Nanobody replacements against the protease adaptor ClpS

The target is ClpS, the ATP-dependent Clp protease adaptor protein from Rhizobium, and the binder is a nanobody.

Target sequence: MAENDVVLAPRVKTTPKVEKPKLYKVLLFNDDYTPREFVVMVLKYVFRADGSSAEKIMLTAHMKGSSVVAVYTKDIAETKVKEAMDLAKEAGFPLMFTAEPEE
Starting nanobody sequence: QVQLVESGGGLVQAGGSLRLSCAASGFTLGSVDVWWYRQAPGKEREWVAAIQGGSSSAWYADSVKGRFTISRDNAKNTVYLQMNSLKPEDTAVYYCNVDVDVGRGVYESYWGQGTQVTVSA

Everything below is computed, not measured: the structures are modelled, and each outcome is a prediction taken from the model's own view of the interface. Residues are numbered sequentially along each chain.

Trial 1
Problem: Would the nanobody bind ClpS better or worse after D33N, N97K, Y107Q and S109L, made together on the starting design?
Solution: Much worse, according to the prediction, so the starting design remains the parent. In the parent, Asp33 in CDR1 forms a salt bridge with the target's Lys64, and Asn97 in CDR3 hydrogen-bonds to the target's Lys56. Tyr107 has no steady contact and Ser109 only grazes Lys56. The model cannot place the variant reliably. A likely reason is charge: Asn33 is neutral, and Lys97 brings a positive charge towards Lys56.

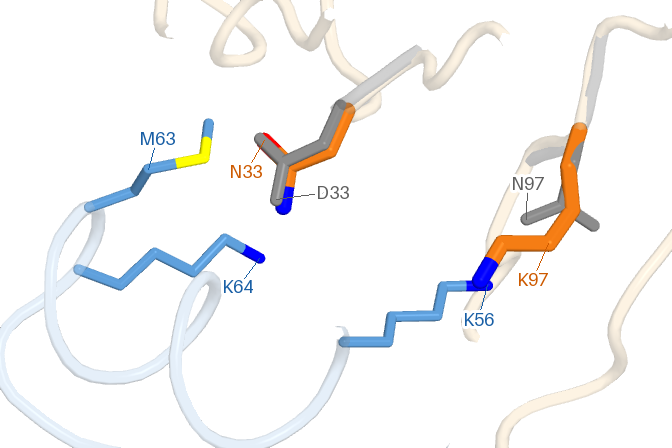
Close-up of D33N and N97K laid onto the parent's pose, old side chains gray, new ones orange, and target residues Lys56, Met63 and Lys64 blue. Here and below, any dashes link polar atoms that lie close in one sampled model; the text counts only contacts that most of the models share.

Trial 2
Problem: Tighter or looser binding after R104K and S109D?
Solution: Looser, by prediction, and the parent stays. Both residues are in CDR3. Arg104 makes no steady contact in the parent, and Ser109 makes only a slight one with the target's Lys56. R104K keeps the positive charge, while S109D adds a negative one that might have been expected to suit Lys56. With no dependable pose for the variant, the contacts do not explain the loss.

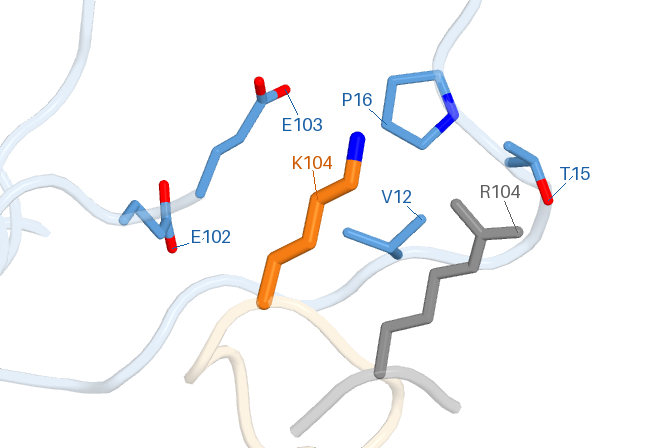
Close-up of R104K laid onto the parent's pose, with target residues Val12, Thr15, Pro16, Glu102 and Glu103.

Trial 3
Problem: Can D99N with G105Y be regarded as beneficial for engagement of ClpS?
Solution: No, the pair is predicted to be detrimental, and the parent is kept. Asp99 in CDR3 forms a salt bridge with the target's Lys56, whereas Gly105, in the same loop, has no steady contact. Asn99 is similar in size to aspartate but uncharged, so a weaker attraction to Lys56 is a plausible cause. Tyr105 is far bulkier than glycine and may share the blame; the trial cannot separate them.

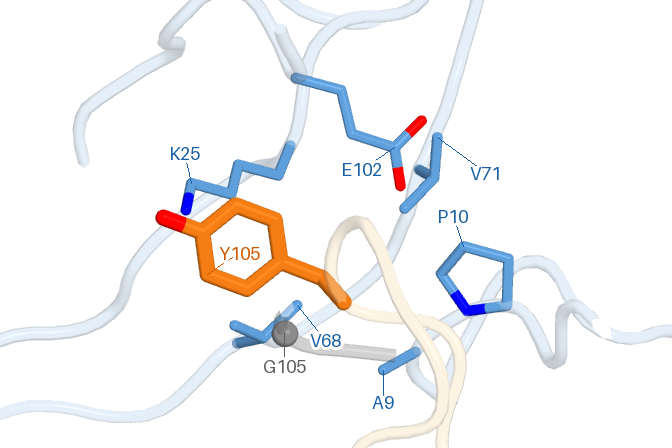
Close-up of G105Y laid onto the parent's pose, with target residues Ala9, Pro10, Lys25, Val68, Val71 and Glu102.

Trial 4
Problem: For my report I need a short answer, if you would be so kind: what is the expected effect of I51V, D99Y, R104G and Y107K on binding?
Solution: Expected to diminish it greatly; the parent is unchanged. Ile51 in CDR2 touches the target's Met63 only lightly, and Arg104 and Tyr107 lack steady contacts. Asp99 is the one with a clear role, its salt bridge to the target's Lys56. Tyrosine carries no negative charge to replace it, which probably contributes, although four replacements came together and the variant's pose is unreliable.

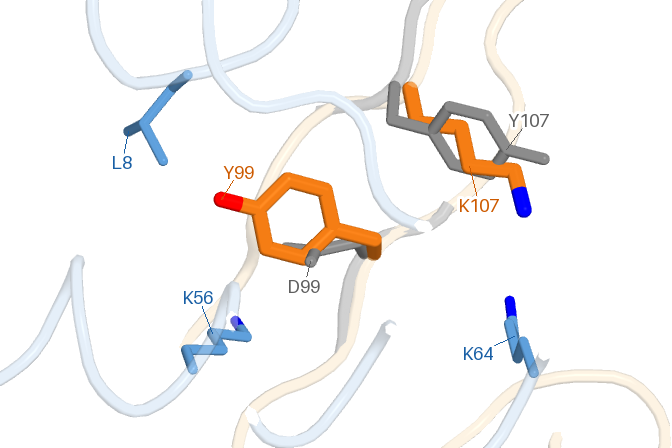
Close-up of D99Y and Y107K laid onto the parent's pose, with target residues Leu8, Lys56 and Lys64.

Trial 5
Problem: Would the binder do better or worse with W35V, A50L, W59Y and N97E?
Solution: Far worse, the model predicts, and the parent stands. Trp35 in CDR1 packs against the target's Lys56, Leu59 and Met63. In CDR2, Ala50 packs on Met63 and Trp59 on His62 and Met63. Asn97 hydrogen-bonds to Lys56. Val35 offers much less surface than tryptophan, a probable part of the loss. Glu97 should suit Lys56 by charge, yet it does not rescue the set, whose placement is uncertain.

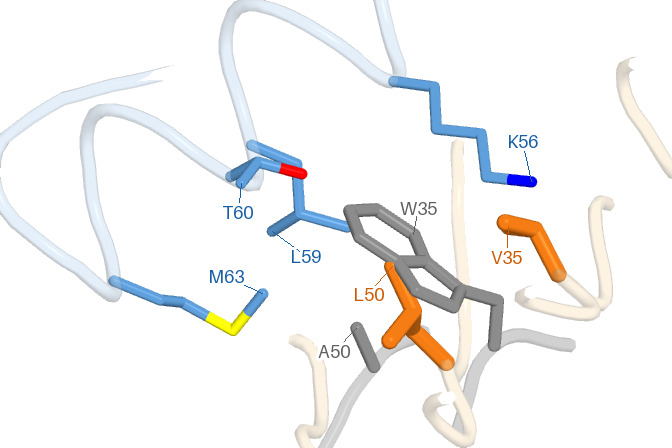
Close-up of W35V and A50L, with target residues Lys56, Leu59, Thr60 and Met63.

Trial 6
Problem: Tighter or looser after I51A, D99F, V106A and Y107N?
Solution: Much looser, on the model's reckoning, so the parent carries on. Val106 and Tyr107 in CDR3 have no steady contact, and Ile51 meets the target's Met63 only marginally. Asp99 again holds Lys56 through a salt bridge. Phenylalanine is large but uncharged, so it cannot replace that attraction, a likely factor in the fall. No trustworthy pose shows what the other three contribute.

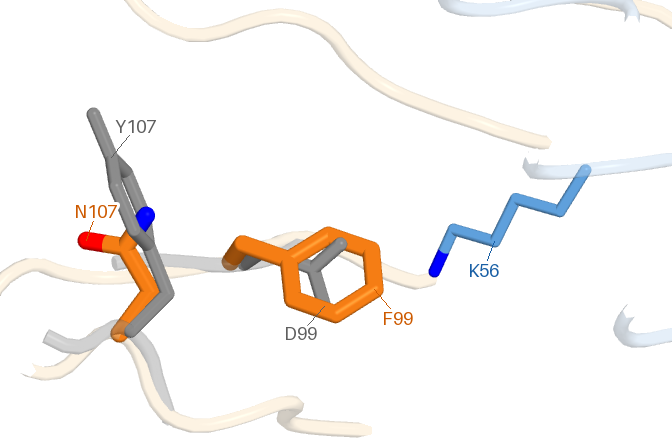
Close-up of D99F and Y107N laid onto the parent's pose, with target residue Lys56.

Trial 7
Problem: Is D33Y, combined with E108W, beneficial for engaging the target?
Solution: No, it is predicted to be strongly detrimental, and the parent is retained. Asp33 pairs with the target's Lys64 through a salt bridge; Glu108 in CDR3 has no steady contact. Both replacements exchange an acid for a neutral aromatic residue. The missing charge at position 33 is the more obvious explanation, but Trp108 could also matter, and the model settles on no clear pose.

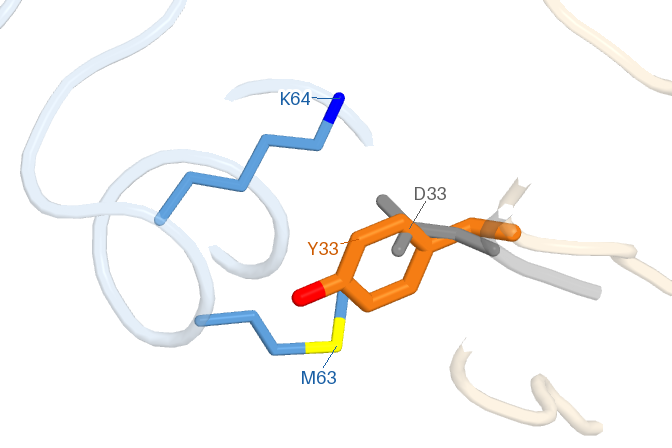
Close-up of D33Y, with target residues Met63 and Lys64.

Trial 8
Problem: A short answer for the report, please: what is the expected effect of D33N and I51V?
Solution: Expected to diminish binding severely; the parent does not change. I51V is a small trim of a side chain that hardly meets the target's Met63. D33N removes the charge that pairs with Lys64 while keeping a similar size. That makes the lost charge the likelier cause, though neither replacement was tried alone and the variant has no settled pose.

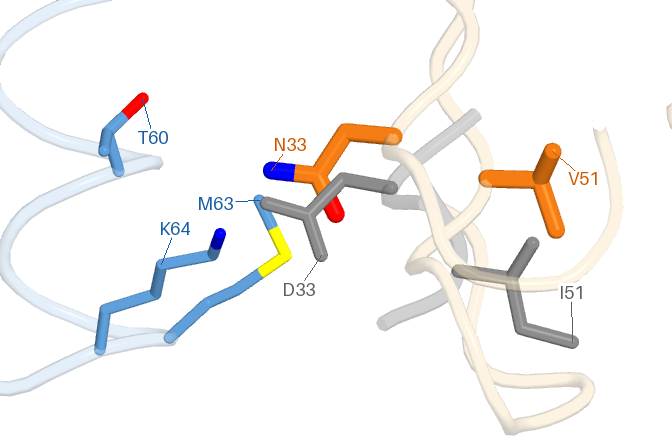
Close-up of D33N and I51V, with target residues Thr60, Met63 and Lys64.

Trial 9
Problem: Better or worse binding after D33N, R104S, Y107L and E108R?
Solution: Worse by a wide margin, in the model's estimate, and the parent is kept. Arg104, Tyr107 and Glu108 all lack steady contacts in the parent, so only Asp33, with its salt bridge to the target's Lys64, has a visible role to lose. Neutral Asn33 plausibly weakens that spot. The three CDR3 replacements cannot be cleared, since the modelled pose is again unreliable.

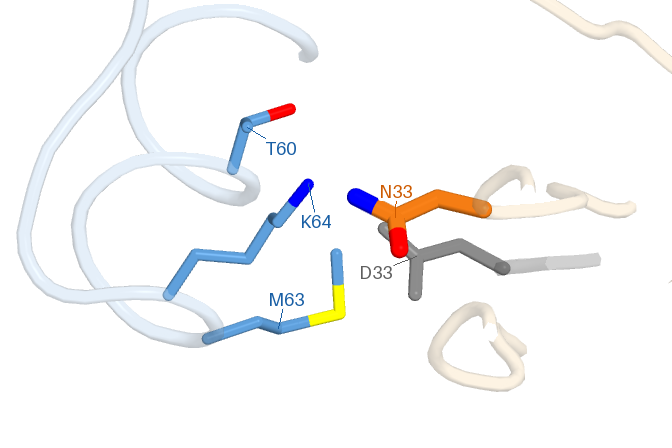
Close-up of D33N, with target residues Thr60, Met63 and Lys64.

Trial 10
Problem: Tighter or looser binding after I51Y and Y107R?
Solution: Neither, really: the prediction is about the same, and the parent is not replaced. Ile51 gives up its faint touch on the target's Met63, and Tyr51 finds no steady contact. Position 107 has none before or after. Gln52 in CDR2 gains packing on Lys64. The likely reading is that little of importance was exchanged.

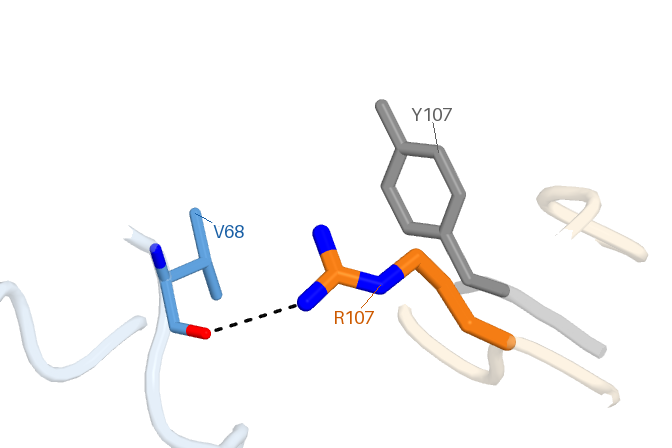
Close-up of Y107R, with the old binder laid onto the new pose and target residue Val68.

Trial 11
Problem: Can Q52E and S57K be regarded as beneficial for engagement of ClpS?
Solution: Yes, the pair is predicted to be beneficial, and this design becomes the new parent. Both sit in CDR2. Gln52 packs on the target's Met63 and hydrogen-bonds to its backbone; Glu52 packs on Lys64 instead. Lys57, like Ser57, has no steady contact. The pose shifts, with Trp47 gaining Met63 and Trp59 losing His62. Glutamate's negative charge near Lys64 is a reasonable explanation, not an isolated one.

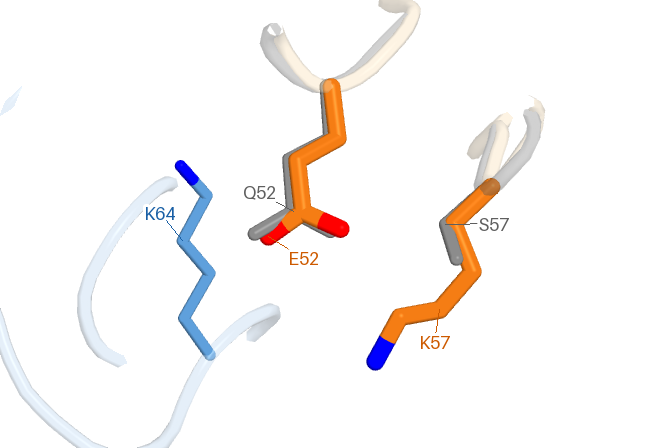
Close-up of Q52E and S57K, with the old binder laid onto the new pose and target residue Lys64.

Trial 12
Problem: For the report, briefly: what is the expected effect of W35Q and R104Y?
Solution: Expected to diminish binding sharply, leaving the parent in place. Trp35 packs on the target's Lys56, Leu59 and Met63. Arg104 lies near Lys20, a like charge that Tyr104 would relieve. That possible benefit does not show. Glutamine is smaller and polar, so it probably serves the greasy Leu59 and Met63 poorly, but the variant's contacts are not reliably modelled.

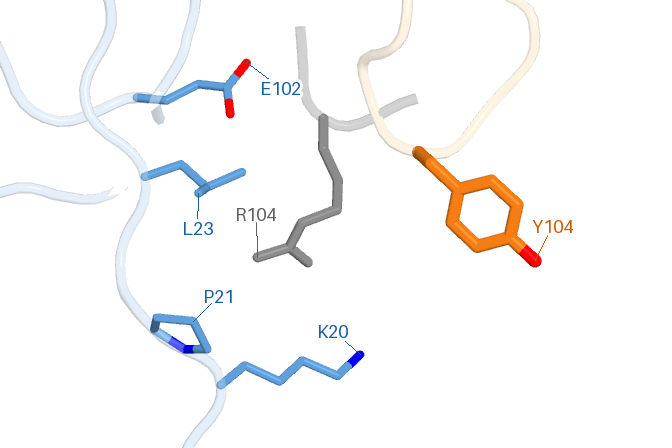
Close-up of R104Y laid onto the parent's pose, with target residues Lys20, Pro21, Leu23 and Glu102.

Trial 13
Problem: Would the nanobody bind better or worse after D99K and R104N?
Solution: Far worse, as predicted, and the parent remains. Asp99 both packs on the target's Lys56 and forms a salt bridge with it. Lys99 reverses the charge, so repulsion between two lysines is the probable reason. R104N removes the like charge near Lys20, with no visible gain. The model offers no firm pose for the pair.

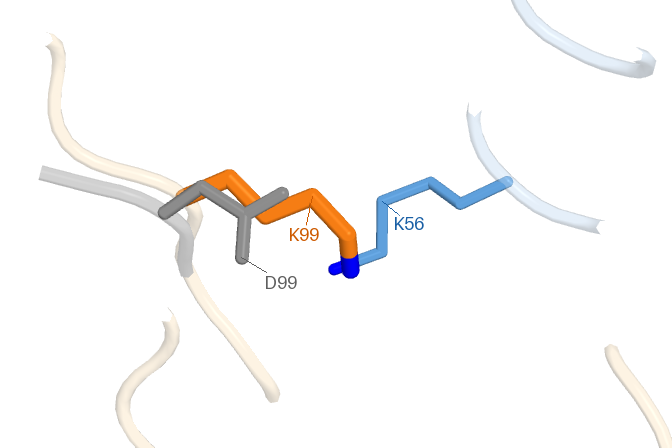
Close-up of D99K laid onto the parent's pose, with target residue Lys56.

Trial 14
Problem: Tighter or looser after W59I and V106R?
Solution: Much tighter, the model predicts, and this becomes the new parent. Trp59 packs only on the target's Met63; the smaller Ile59 packs on Leu59, His62 and Met63. Arg106 has no steady contact. As the pose shifts, Asp33 gains packing on Met63 and Lys64, and Glu52 gains Met63, while Trp47 loses Met63. Isoleucine seems to suit this largely hydrophobic patch, though Arg106's share is unknown.

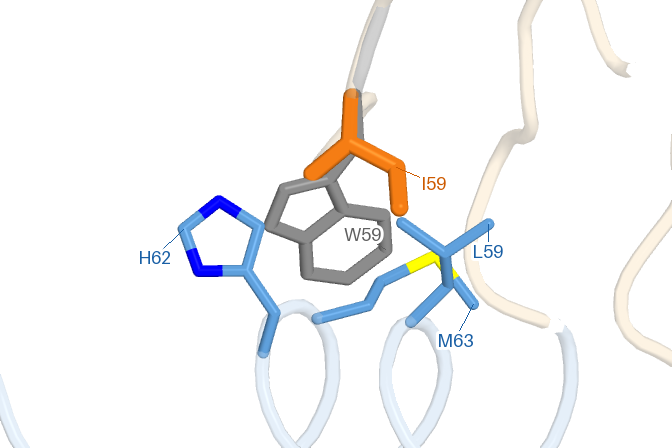
Close-up of W59I, with the old binder laid onto the new pose and target residues Leu59, His62 and Met63.

Trial 15
Problem: Are E52Q, I59W, R106V and Y107F together beneficial for engagement?
Solution: No, they are predicted to be heavily detrimental, and the parent holds. Glu52 has packed on the target's Met63 and Lys64, with a salt bridge to Lys64; neutral Gln52 only skims Lys64. Trp59 keeps Met63 but not Leu59 or His62. Asp33 loses its packing on Met63 and Lys64, and Lys57 its hydrogen bond to Met63's backbone. Positions 106 and 107 show no steady contact either way. The missing charge at 52 is one likely contributor.

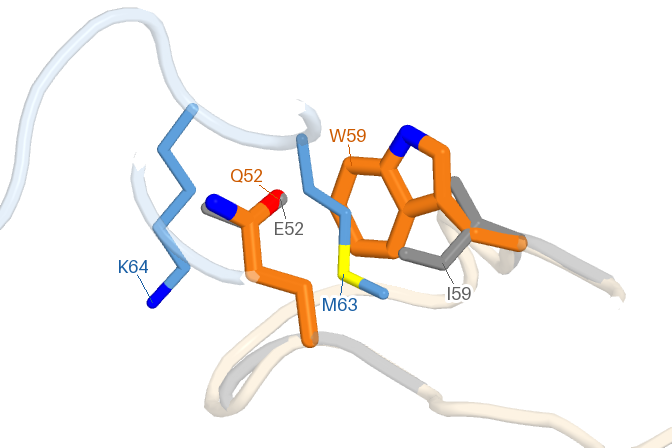
Close-up of I59W and E52Q, with the old binder laid onto the new pose and target residues Met63 and Lys64.

Trial 16
Problem: In a line for the report: what is the expected effect of G53S, D101P, G105D and Y107W?
Solution: Expected to enhance binding, and the design becomes the new parent. Gly105 made a backbone hydrogen bond to the target's Glu102; Asp105 packs on Lys25, Val68 and Glu102, despite a like charge close to Glu102. Trp107 packs on Val68, where Tyr107 had no steady contact. Ser53 barely reaches Lys64, and Pro101 reaches nothing steadily. Tryptophan's large nonpolar surface plausibly suits Val68, but the four share the credit.

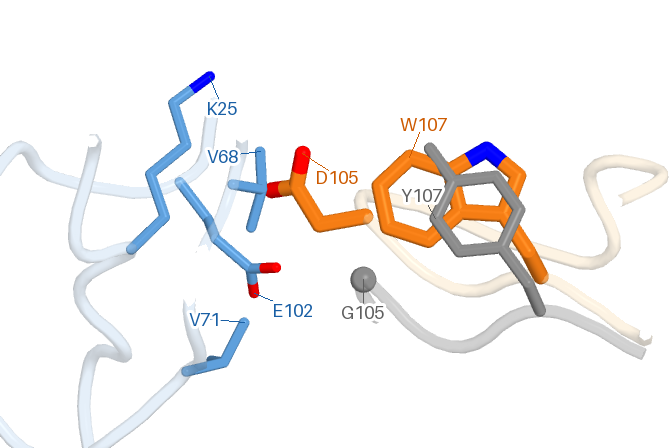
Close-up of G105D and Y107W, with target residues Lys25, Val68, Val71 and Glu102.

Trial 17
Problem: Better or worse after E52Y and K57S?
Solution: Much worse, apparently, so the predicted ranking leaves the parent alone. Tyr52 still packs on the target's Met63 and Lys64 and adds a hydrogen bond to Leu59's backbone, but it has no charge for the salt bridge to Lys64. Ser57 scarcely touches Met63, where Lys57 hydrogen-bonds to the backbone. Asp33 also loses packing on both target residues. The lost charge at 52 probably outweighs the added hydrogen bond.

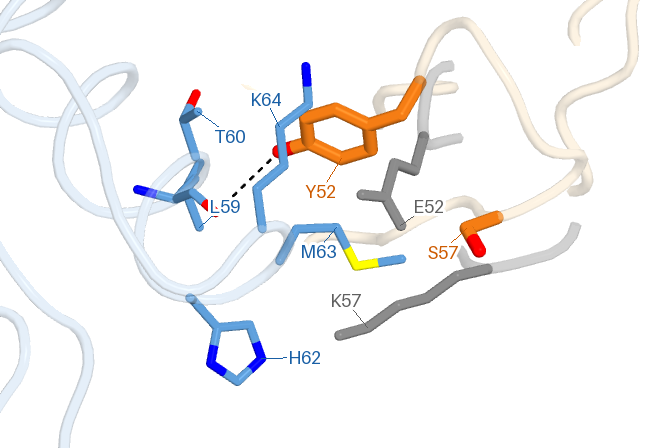
Close-up of E52Y and K57S, with target residues Leu59, Thr60, His62, Met63 and Lys64.

Trial 18
Problem: Tighter or looser binding after N97T, D99E, D105S and R106K?
Solution: Far looser, by prediction, and the parent is kept. Glu99 preserves the salt bridge to the target's Lys56, but Thr97 only brushes that lysine, where Asn97 hydrogen-bonds to it. Ser105 hydrogen-bonds to Glu102 yet loses the packing on Lys25 and Val68. Lys106 keeps Arg106's charge but not its salt bridge to Glu102. These combined losses are the likely reason; none can be singled out.

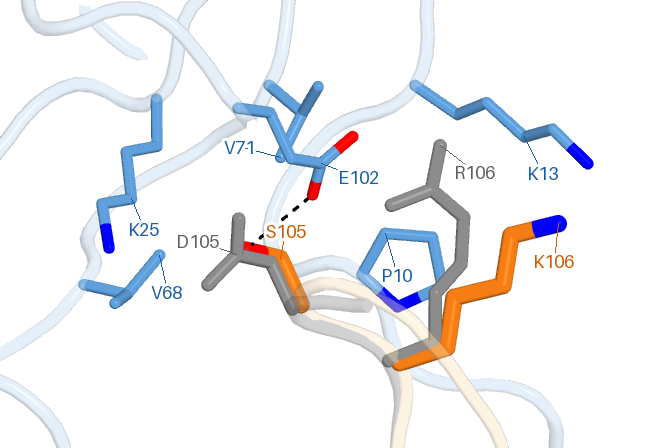
Close-up of D105S and R106K, with the old binder laid onto the new pose and target residues Pro10, Lys13, Lys25, Val68, Val71 and Glu102.

The best design overall is the parent from trial 16, predicted to bind far better than the starting nanobody. It carries Q52E, G53S, S57K, W59I, D101P, G105D, V106R and Y107W.

Final nanobody sequence: QVQLVESGGGLVQAGGSLRLSCAASGFTLGSVDVWWYRQAPGKEREWVAAIESGSSKAIYADSVKGRFTISRDNAKNTVYLQMNSLKPEDTAVYYCNVDVPVGRDRWESYWGQGTQVTVSA

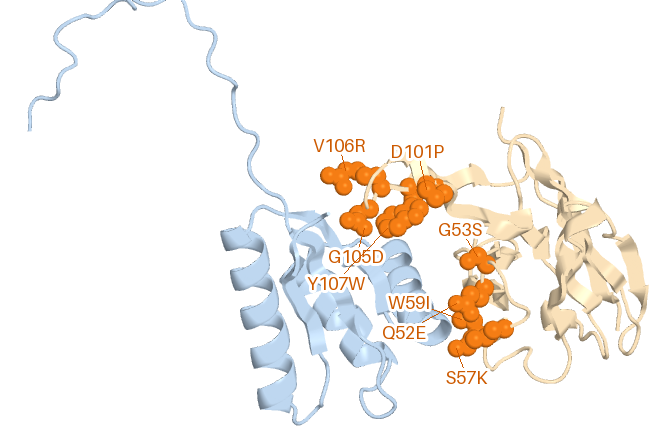
The whole final complex, with ClpS pale blue, the nanobody pale orange, and the side chains that differ from the start shown as orange spheres.

What does ClpS want from this binder? The predictions favor acids facing the lysines on its helices: Asp33 and Glu52 towards Lys64, and Asp99 towards Lys56. Every neutral replacement tried at 33 or 99, and each one tried at 52 after Glu52 was in place, came in a losing set, as did the reversed charge at 99. Glu99 kept its salt bridge but also lost in company, so aspartate is the safer choice.

Around Leu59, His62 and Met63, the predictions favor hydrophobic side chains: Trp35 and Ile59, with Trp47 and Ala50 alongside. Valine and glutamine at 35 both appeared in losing sets. Asn97 is best kept for its hydrogen bond to Lys56, and Lys57 for its bond to Met63's backbone, though neither was tested alone.

At the other edge, the modelled interface favors Trp107 on Val68, Asp105 near Lys25, and Arg106 paired with Glu102. Arg104 also packs on Glu102 and Glu103 in the final design, and every replacement tried there came in a losing set. The things to avoid are positive charge facing Lys56, neutral residues where an acid meets a lysine, and small or polar substitutes for Trp35.